Target, an SOS-response repressor/protease from Pantoea: MEQLTDTQQRTLDFIRGYIRENGLSPTIAEIAEGMGWRSPNSAQIHVNALQQKGRLKVKRGANRGIVLTTTSFDCNNLALETAVRIMGIIEKAKCEKELWPDLRLQAAIHTEVINLMIKGVV

Starting design, a 69-residue minibinder: SRRRRADRLFFRALSPPFRRALFSVLARFARPSVRREAGATVLRNPDDPRAIDELVEVIEQIEEDADAD

The binder's first helix lies along target L78, T82 and I86, while its second reaches I90, L105 and E112. Binder R2 forms a salt bridge with target E81, as do binder D7 and E63 with target R85. All structures and binding effects described here are computed, and none is measured. Every mutation is made in the binder, on the running best.

## Mutant 1

Q: What follows from R to M at position 12?

A: The predicted effect is strongly negative. No reliable binding pose emerges, although this first-helix arginine only grazes target Q9 in the original. Its contacts do not explain the loss, and the starting design stays.

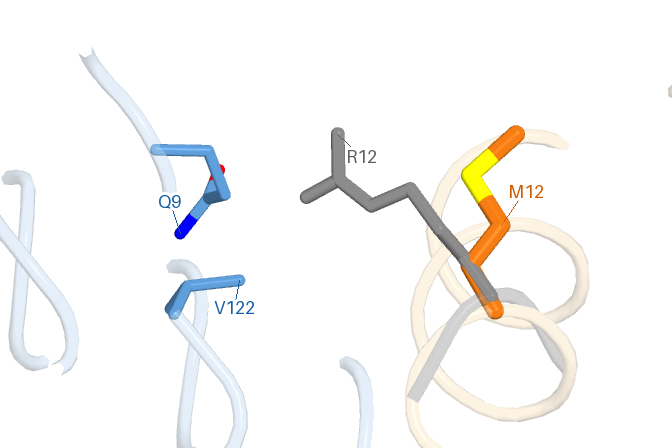
R to M at position 12, overlaid on the earlier pose near target Q9 and V122, with the old side chain gray, the new one orange and target residues blue. Only one of the repeated predictions is pictured each time, with dashes for its possible hydrogen bonds; the discussion ignores those that don't recur across predictions.

## Mutant 2

Q: What about L to A at position 9 with L to Y at position 14?

A: Predicted affinity falls sharply, and the pair is dropped. Binder L9 rests against target C75, L78, A79 and V122, while loop residue L14 just brushes target E112 and L116. The mutant cannot be placed reliably. Alanine may leave a hydrophobic gap, but the bulky tyrosine could also contribute.

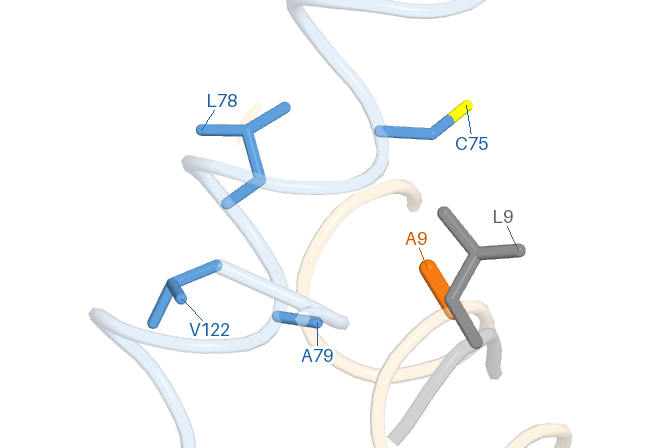
L to A at position 9, with target C75, L78, A79 and V122.

## Mutant 3

Q: How does V to P at position 25 fare?

A: The modelled interaction gets weaker, so valine stays. Proline keeps target I90 but trades L105 for W100. Farther away, the first helix loses its salt bridge to target E81 and backbone hydrogen bonds with T82. Lacking an amide hydrogen, proline may distort the second helix and shift the binder.

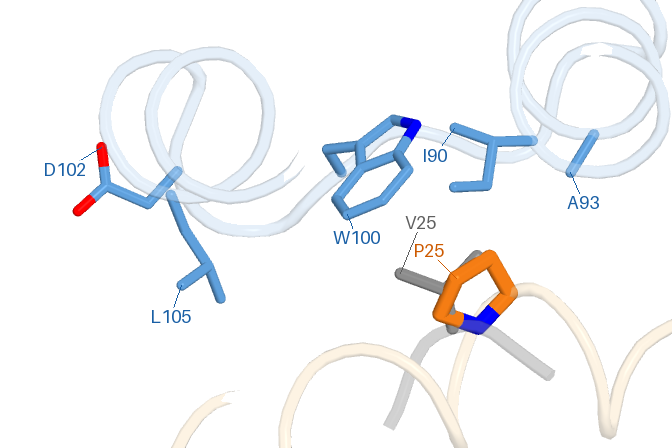
V to P at position 25, with target I90, W100 and L105.

## Mutant 4

Q: What comes of F to W at position 18 with E to Q at position 63?

A: Predicted binding is essentially unchanged, and neither mutation is kept. Tryptophan retains target A108 and E112, adds I109 and hydrogen-bonds to E112. In the fourth helix, neutral glutamine gives up the salt bridge to target R85. Gain and loss may cancel, or both may be small.

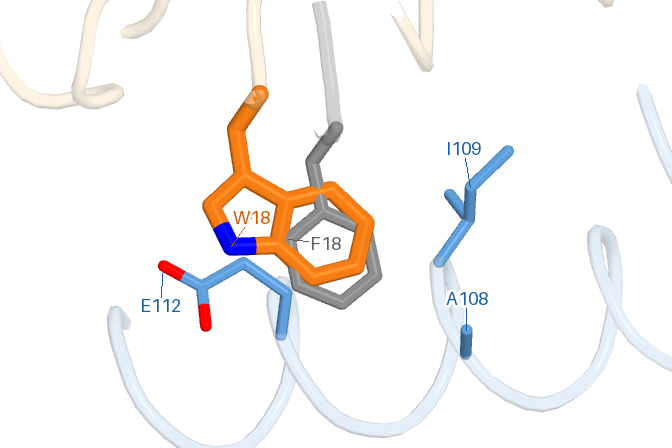
F to W at position 18, with target A108, I109 and E112.

## Mutant 5

Q: What happens with F to T at position 18 and F to P at position 29?

A: Predicted affinity rises, making this the running best. Threonine gives up target A108 but hydrogen-bonds to E112, which binder S15 now does too. Small polar groups may suit that carboxylate better than a phenyl ring. Proline loses the contact with target A93. Neither mutation is tested alone, so the credit cannot be divided.

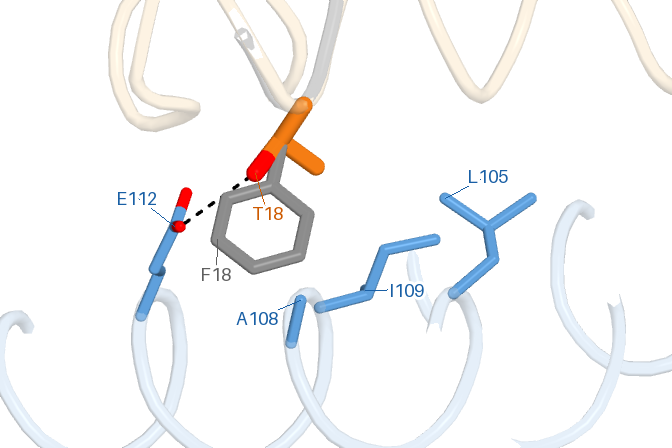
F to T at position 18, with the old binder overlaid on the new pose near target A108, I109 and E112.

## Mutant 6

Q: What does R to E at both positions 12 and 28 do?

A: Predicted binding is reduced, and both arginines stay. In the running best, binder R28 forms salt bridges with target E98 and D102 and a hydrogen bond to the A93 backbone. Glutamate replaces these with a contact to L99, and its charge probably suits the acidic neighbors poorly. Position 12 has no steady contact either way, but mutant 1 warns against dismissing it.

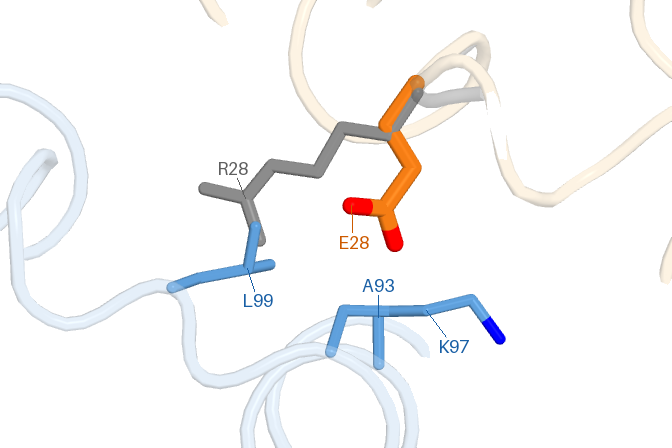
R to E at position 28, with the old binder overlaid on the new pose near target A93, K97 and L99.

## Mutant 7

Q: How does the design respond to R to E at position 3 with A to I at position 6?

A: The modelled interaction gets much weaker, with no dependable pose, and the pair is discarded. Binder R3 lies against the like-charged target R85, so glutamate ought to suit it. Binder A6 sits close against target L78, its backbone hydrogen-bonded to T82. Branched isoleucine may not fit there, though this pair cannot prove it.

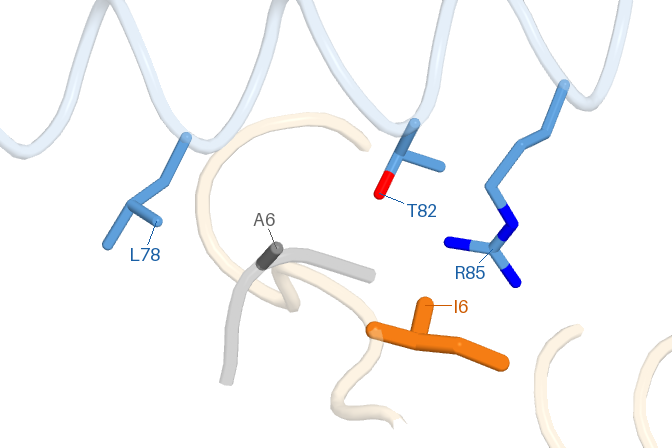
A to I at position 6, overlaid on the earlier pose near target L78, T82 and R85.

## Mutant 8

Q: What results from F to L at position 10 with R to T at position 12?

A: The predicted effect is negative, leaving the running best in place. Binder F10 reaches target A79, T82, A83, I86, I109 and V113, whereas leucine keeps only T82, A83 and I86. Binder R2 also loses its salt bridge. The smaller side chain plausibly underfills this hydrophobic groove, although position 12, still without a steady contact, may share responsibility.

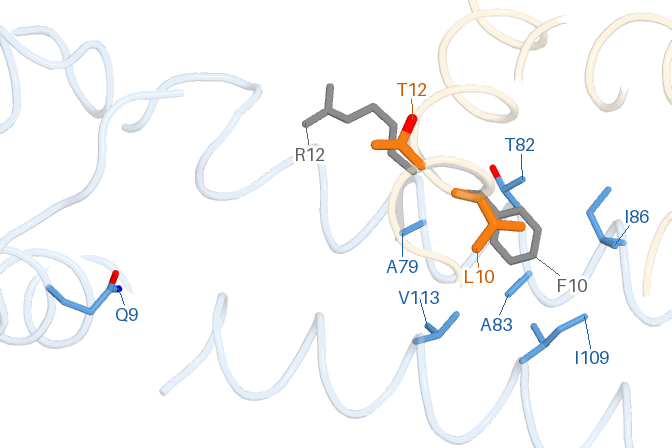
F to L at position 10 and R to T at position 12, with target residues including Q9, A79, I86 and I109.

## Mutant 9

Q: What about L to K at position 9 with R to K at position 28?

A: Predicted affinity drops steeply, and neither lysine is kept. The complex has no trustworthy pose. Position 9 would bring a charge against hydrophobic target C75 and L78, which is probably costly. Position 28 stays positive, but lysine may not reproduce arginine's bonds to target A93, E98 and D102.

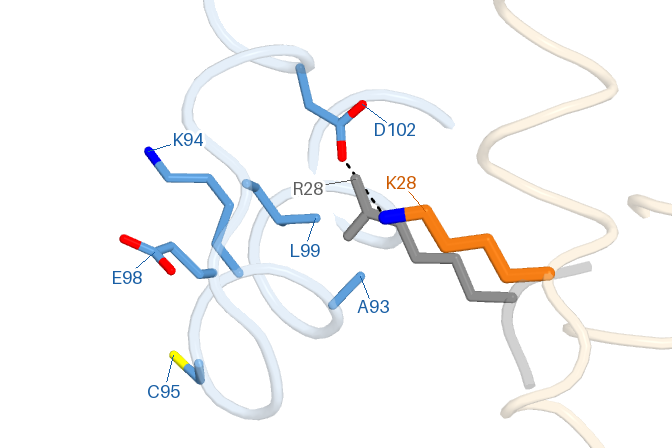
R to K at position 28, with target A93, E98 and D102.

## Mutant 10

Q: How do D to E at position 7 and F to L at position 10 fare together?

A: Predicted binding is greatly reduced, so both are dropped. The longer glutamate preserves the salt bridge to target R85 but loses aspartate's hydrogen bonds with T82. Leucine now touches only target A83, and binder R2, A6 and L9 lose contacts too. The same leucine costs less in mutant 8, hinting that length matters at position 7, though the accompanying mutations differ.

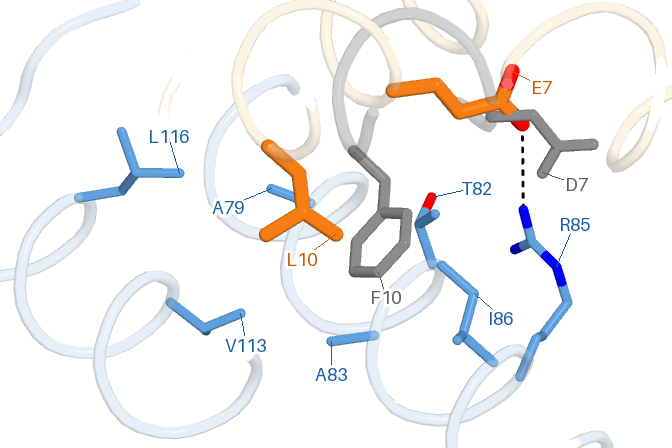
D to E at position 7 and F to L at position 10, with target T82, A83, R85 and I86.

## Mutant 11

Q: What follows from F to P at position 10 with T to E at position 18?

A: The effect is predicted to be strongly negative, and the running best stands. No convincing pose remains. Proline removes the ring from the groove around target A83 and I86 and may kink the first helix. Glutamate would put a negative charge where threonine hydrogen-bonds to target E112. Either could be enough.

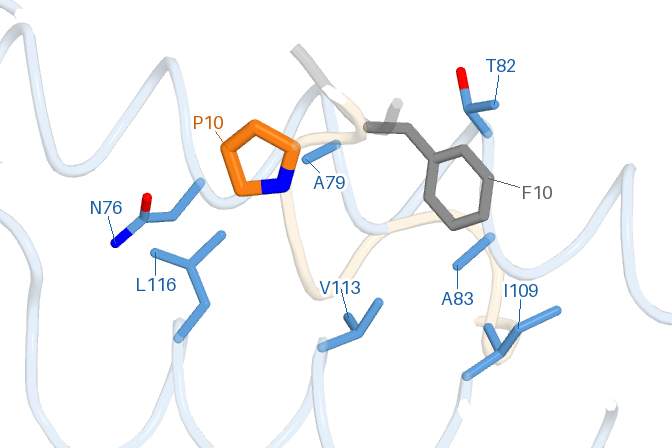
F to P at position 10, overlaid on the earlier pose near target A79, T82, A83 and I109.

## Mutant 12

Q: What happens with V to F at position 25 and V to I at position 58?

A: The modelled interaction gets stronger, and both mutations carry forward. Where valine touches only target L105, phenylalanine also reaches I90, A93, L99, W100 and P101, apparently filling a hydrophobic pocket. The gain comes despite binder S15 losing its hydrogen bonds to target E112. Position 58 makes no steady target contact before or after, so the ring is the likelier cause, though it is not isolated.

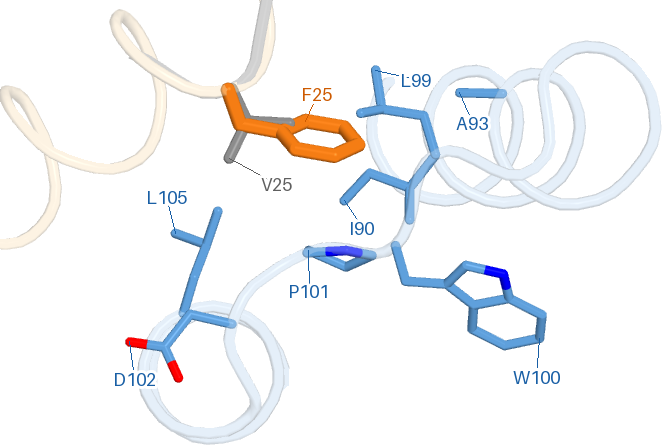
V to F at position 25, with target I90, A93, L99, W100, P101 and L105.

## Mutant 13

Q: What does F to H at position 25 do?

A: Predicted affinity falls a long way, so phenylalanine stays. Histidine keeps target I90 and L105 and gains a hydrogen bond to D102, but loses A93, L99, W100 and P101. A smaller, polar ring seems a poor match for this pocket, even with the new bond.

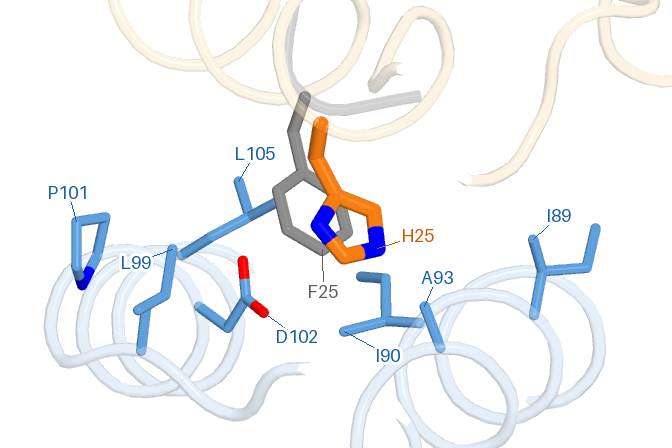
F to H at position 25, with target I90, L99, D102 and L105.

## Mutant 14

Q: What comes of P to F at position 29?

A: Predicted binding is improved, giving a new running best. Proline by now touches target K97 and L99. Phenylalanine keeps these, adds I89, K92 and A93, and makes a backbone hydrogen bond with K97. The larger nonpolar surface and restored amide hydrogen plausibly both help. This reverses half of mutant 5, showing that an improved pair need not hold the best residue at each position.

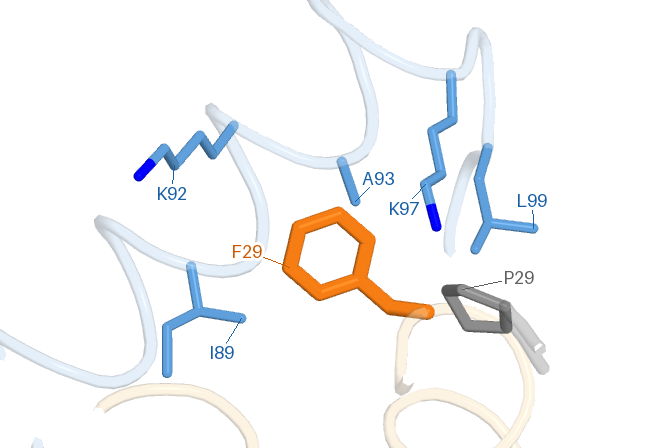
P to F at position 29, with the old binder overlaid on the new pose near target I89, K92, A93, K97 and L99.

## Mutant 15

Q: How about R to D at position 2 with R to A at position 28?

A: The modelled interaction weakens, and the pair is set aside. Aspartate still touches target L78 but cannot form a salt bridge with E81, and binder A6 and D7 lose their backbone hydrogen bonds with target T82. Binder R28 now contacts only target L99, which alanine preserves, so the charge reversal is the likelier cause.

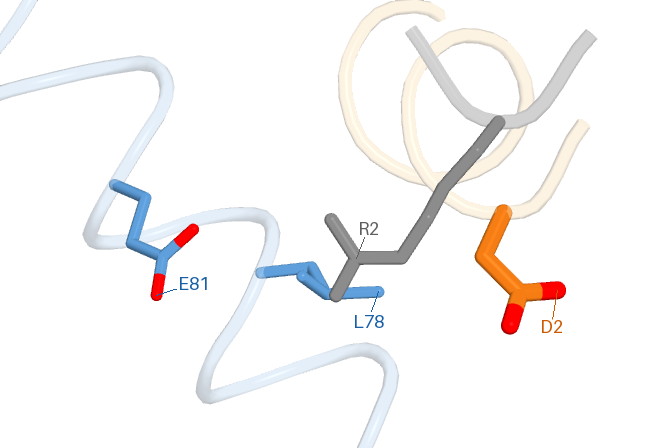
R to D at position 2, with target L78 and E81.

## Mutant 16

Q: What does R to E at position 3 do alone?

A: Predicted binding stays about level, and arginine is retained. Glutamate turns a like-charge encounter with target R85 into a salt bridge, but R85 already pairs with binder D7 and E63 and may gain little from another partner. This points toward isoleucine as the problem in mutant 7, although the background has since changed.

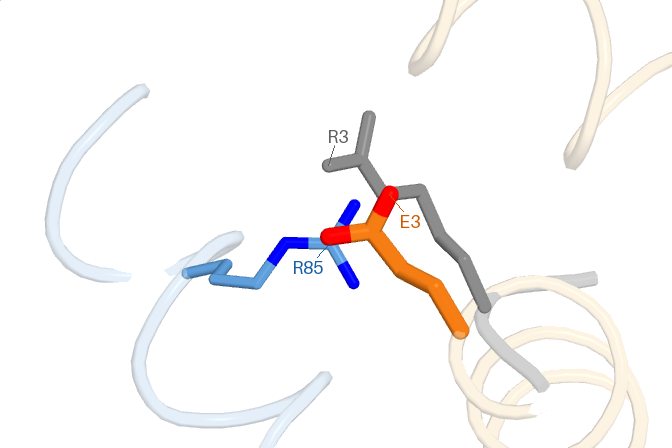
R to E at position 3, with target R85.

## The overall best

Mutant 14 is the best design, with a confidently modelled interface and predicted binding far stronger than the start's. It carries F to T at position 18, V to F at position 25 and V to I at position 58.

Final sequence: SRRRRADRLFFRALSPPTRRALFSFLARFARPSVRREAGATVLRNPDDPRAIDELVEIIEQIEEDADAD

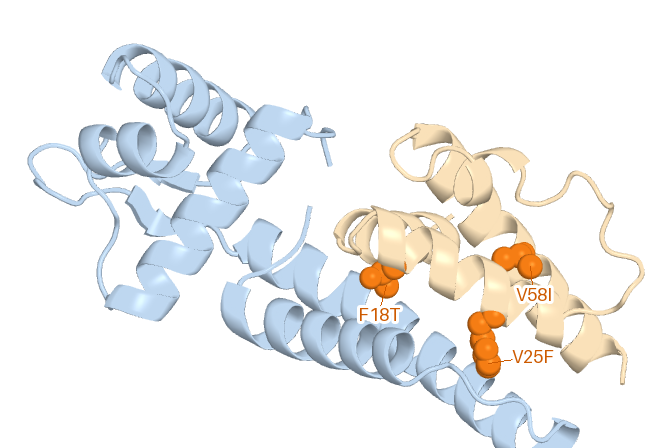
The whole final complex, with the target pale blue, the binder pale orange and side chains that differ from the start as orange spheres.

## What this target wants

The predictions favor large hydrophobic anchors: binder F10 in the groove around target A83 and I86, F25 in the pocket between target I90, W100 and L105, and F29 against target A93 and L99. The evidence is most direct at positions 25 and 29, where single mutations test the rings.

Paired mutations more tentatively favor leucine at binder position 9 and a small residue at 6, both beside target L78. They also support a positive charge at 2 for target E81, a short acid at 7 for target T82 and R85, and threonine at 18, near target A108 and E112. Binder R12 is worth keeping, though its contacts do not reveal why.

The predictions discourage smaller or polar replacements for the anchors, proline at those positions, and acids facing the target's acidic residues. An added hydrogen bond or salt bridge does not by itself ensure stronger predicted binding.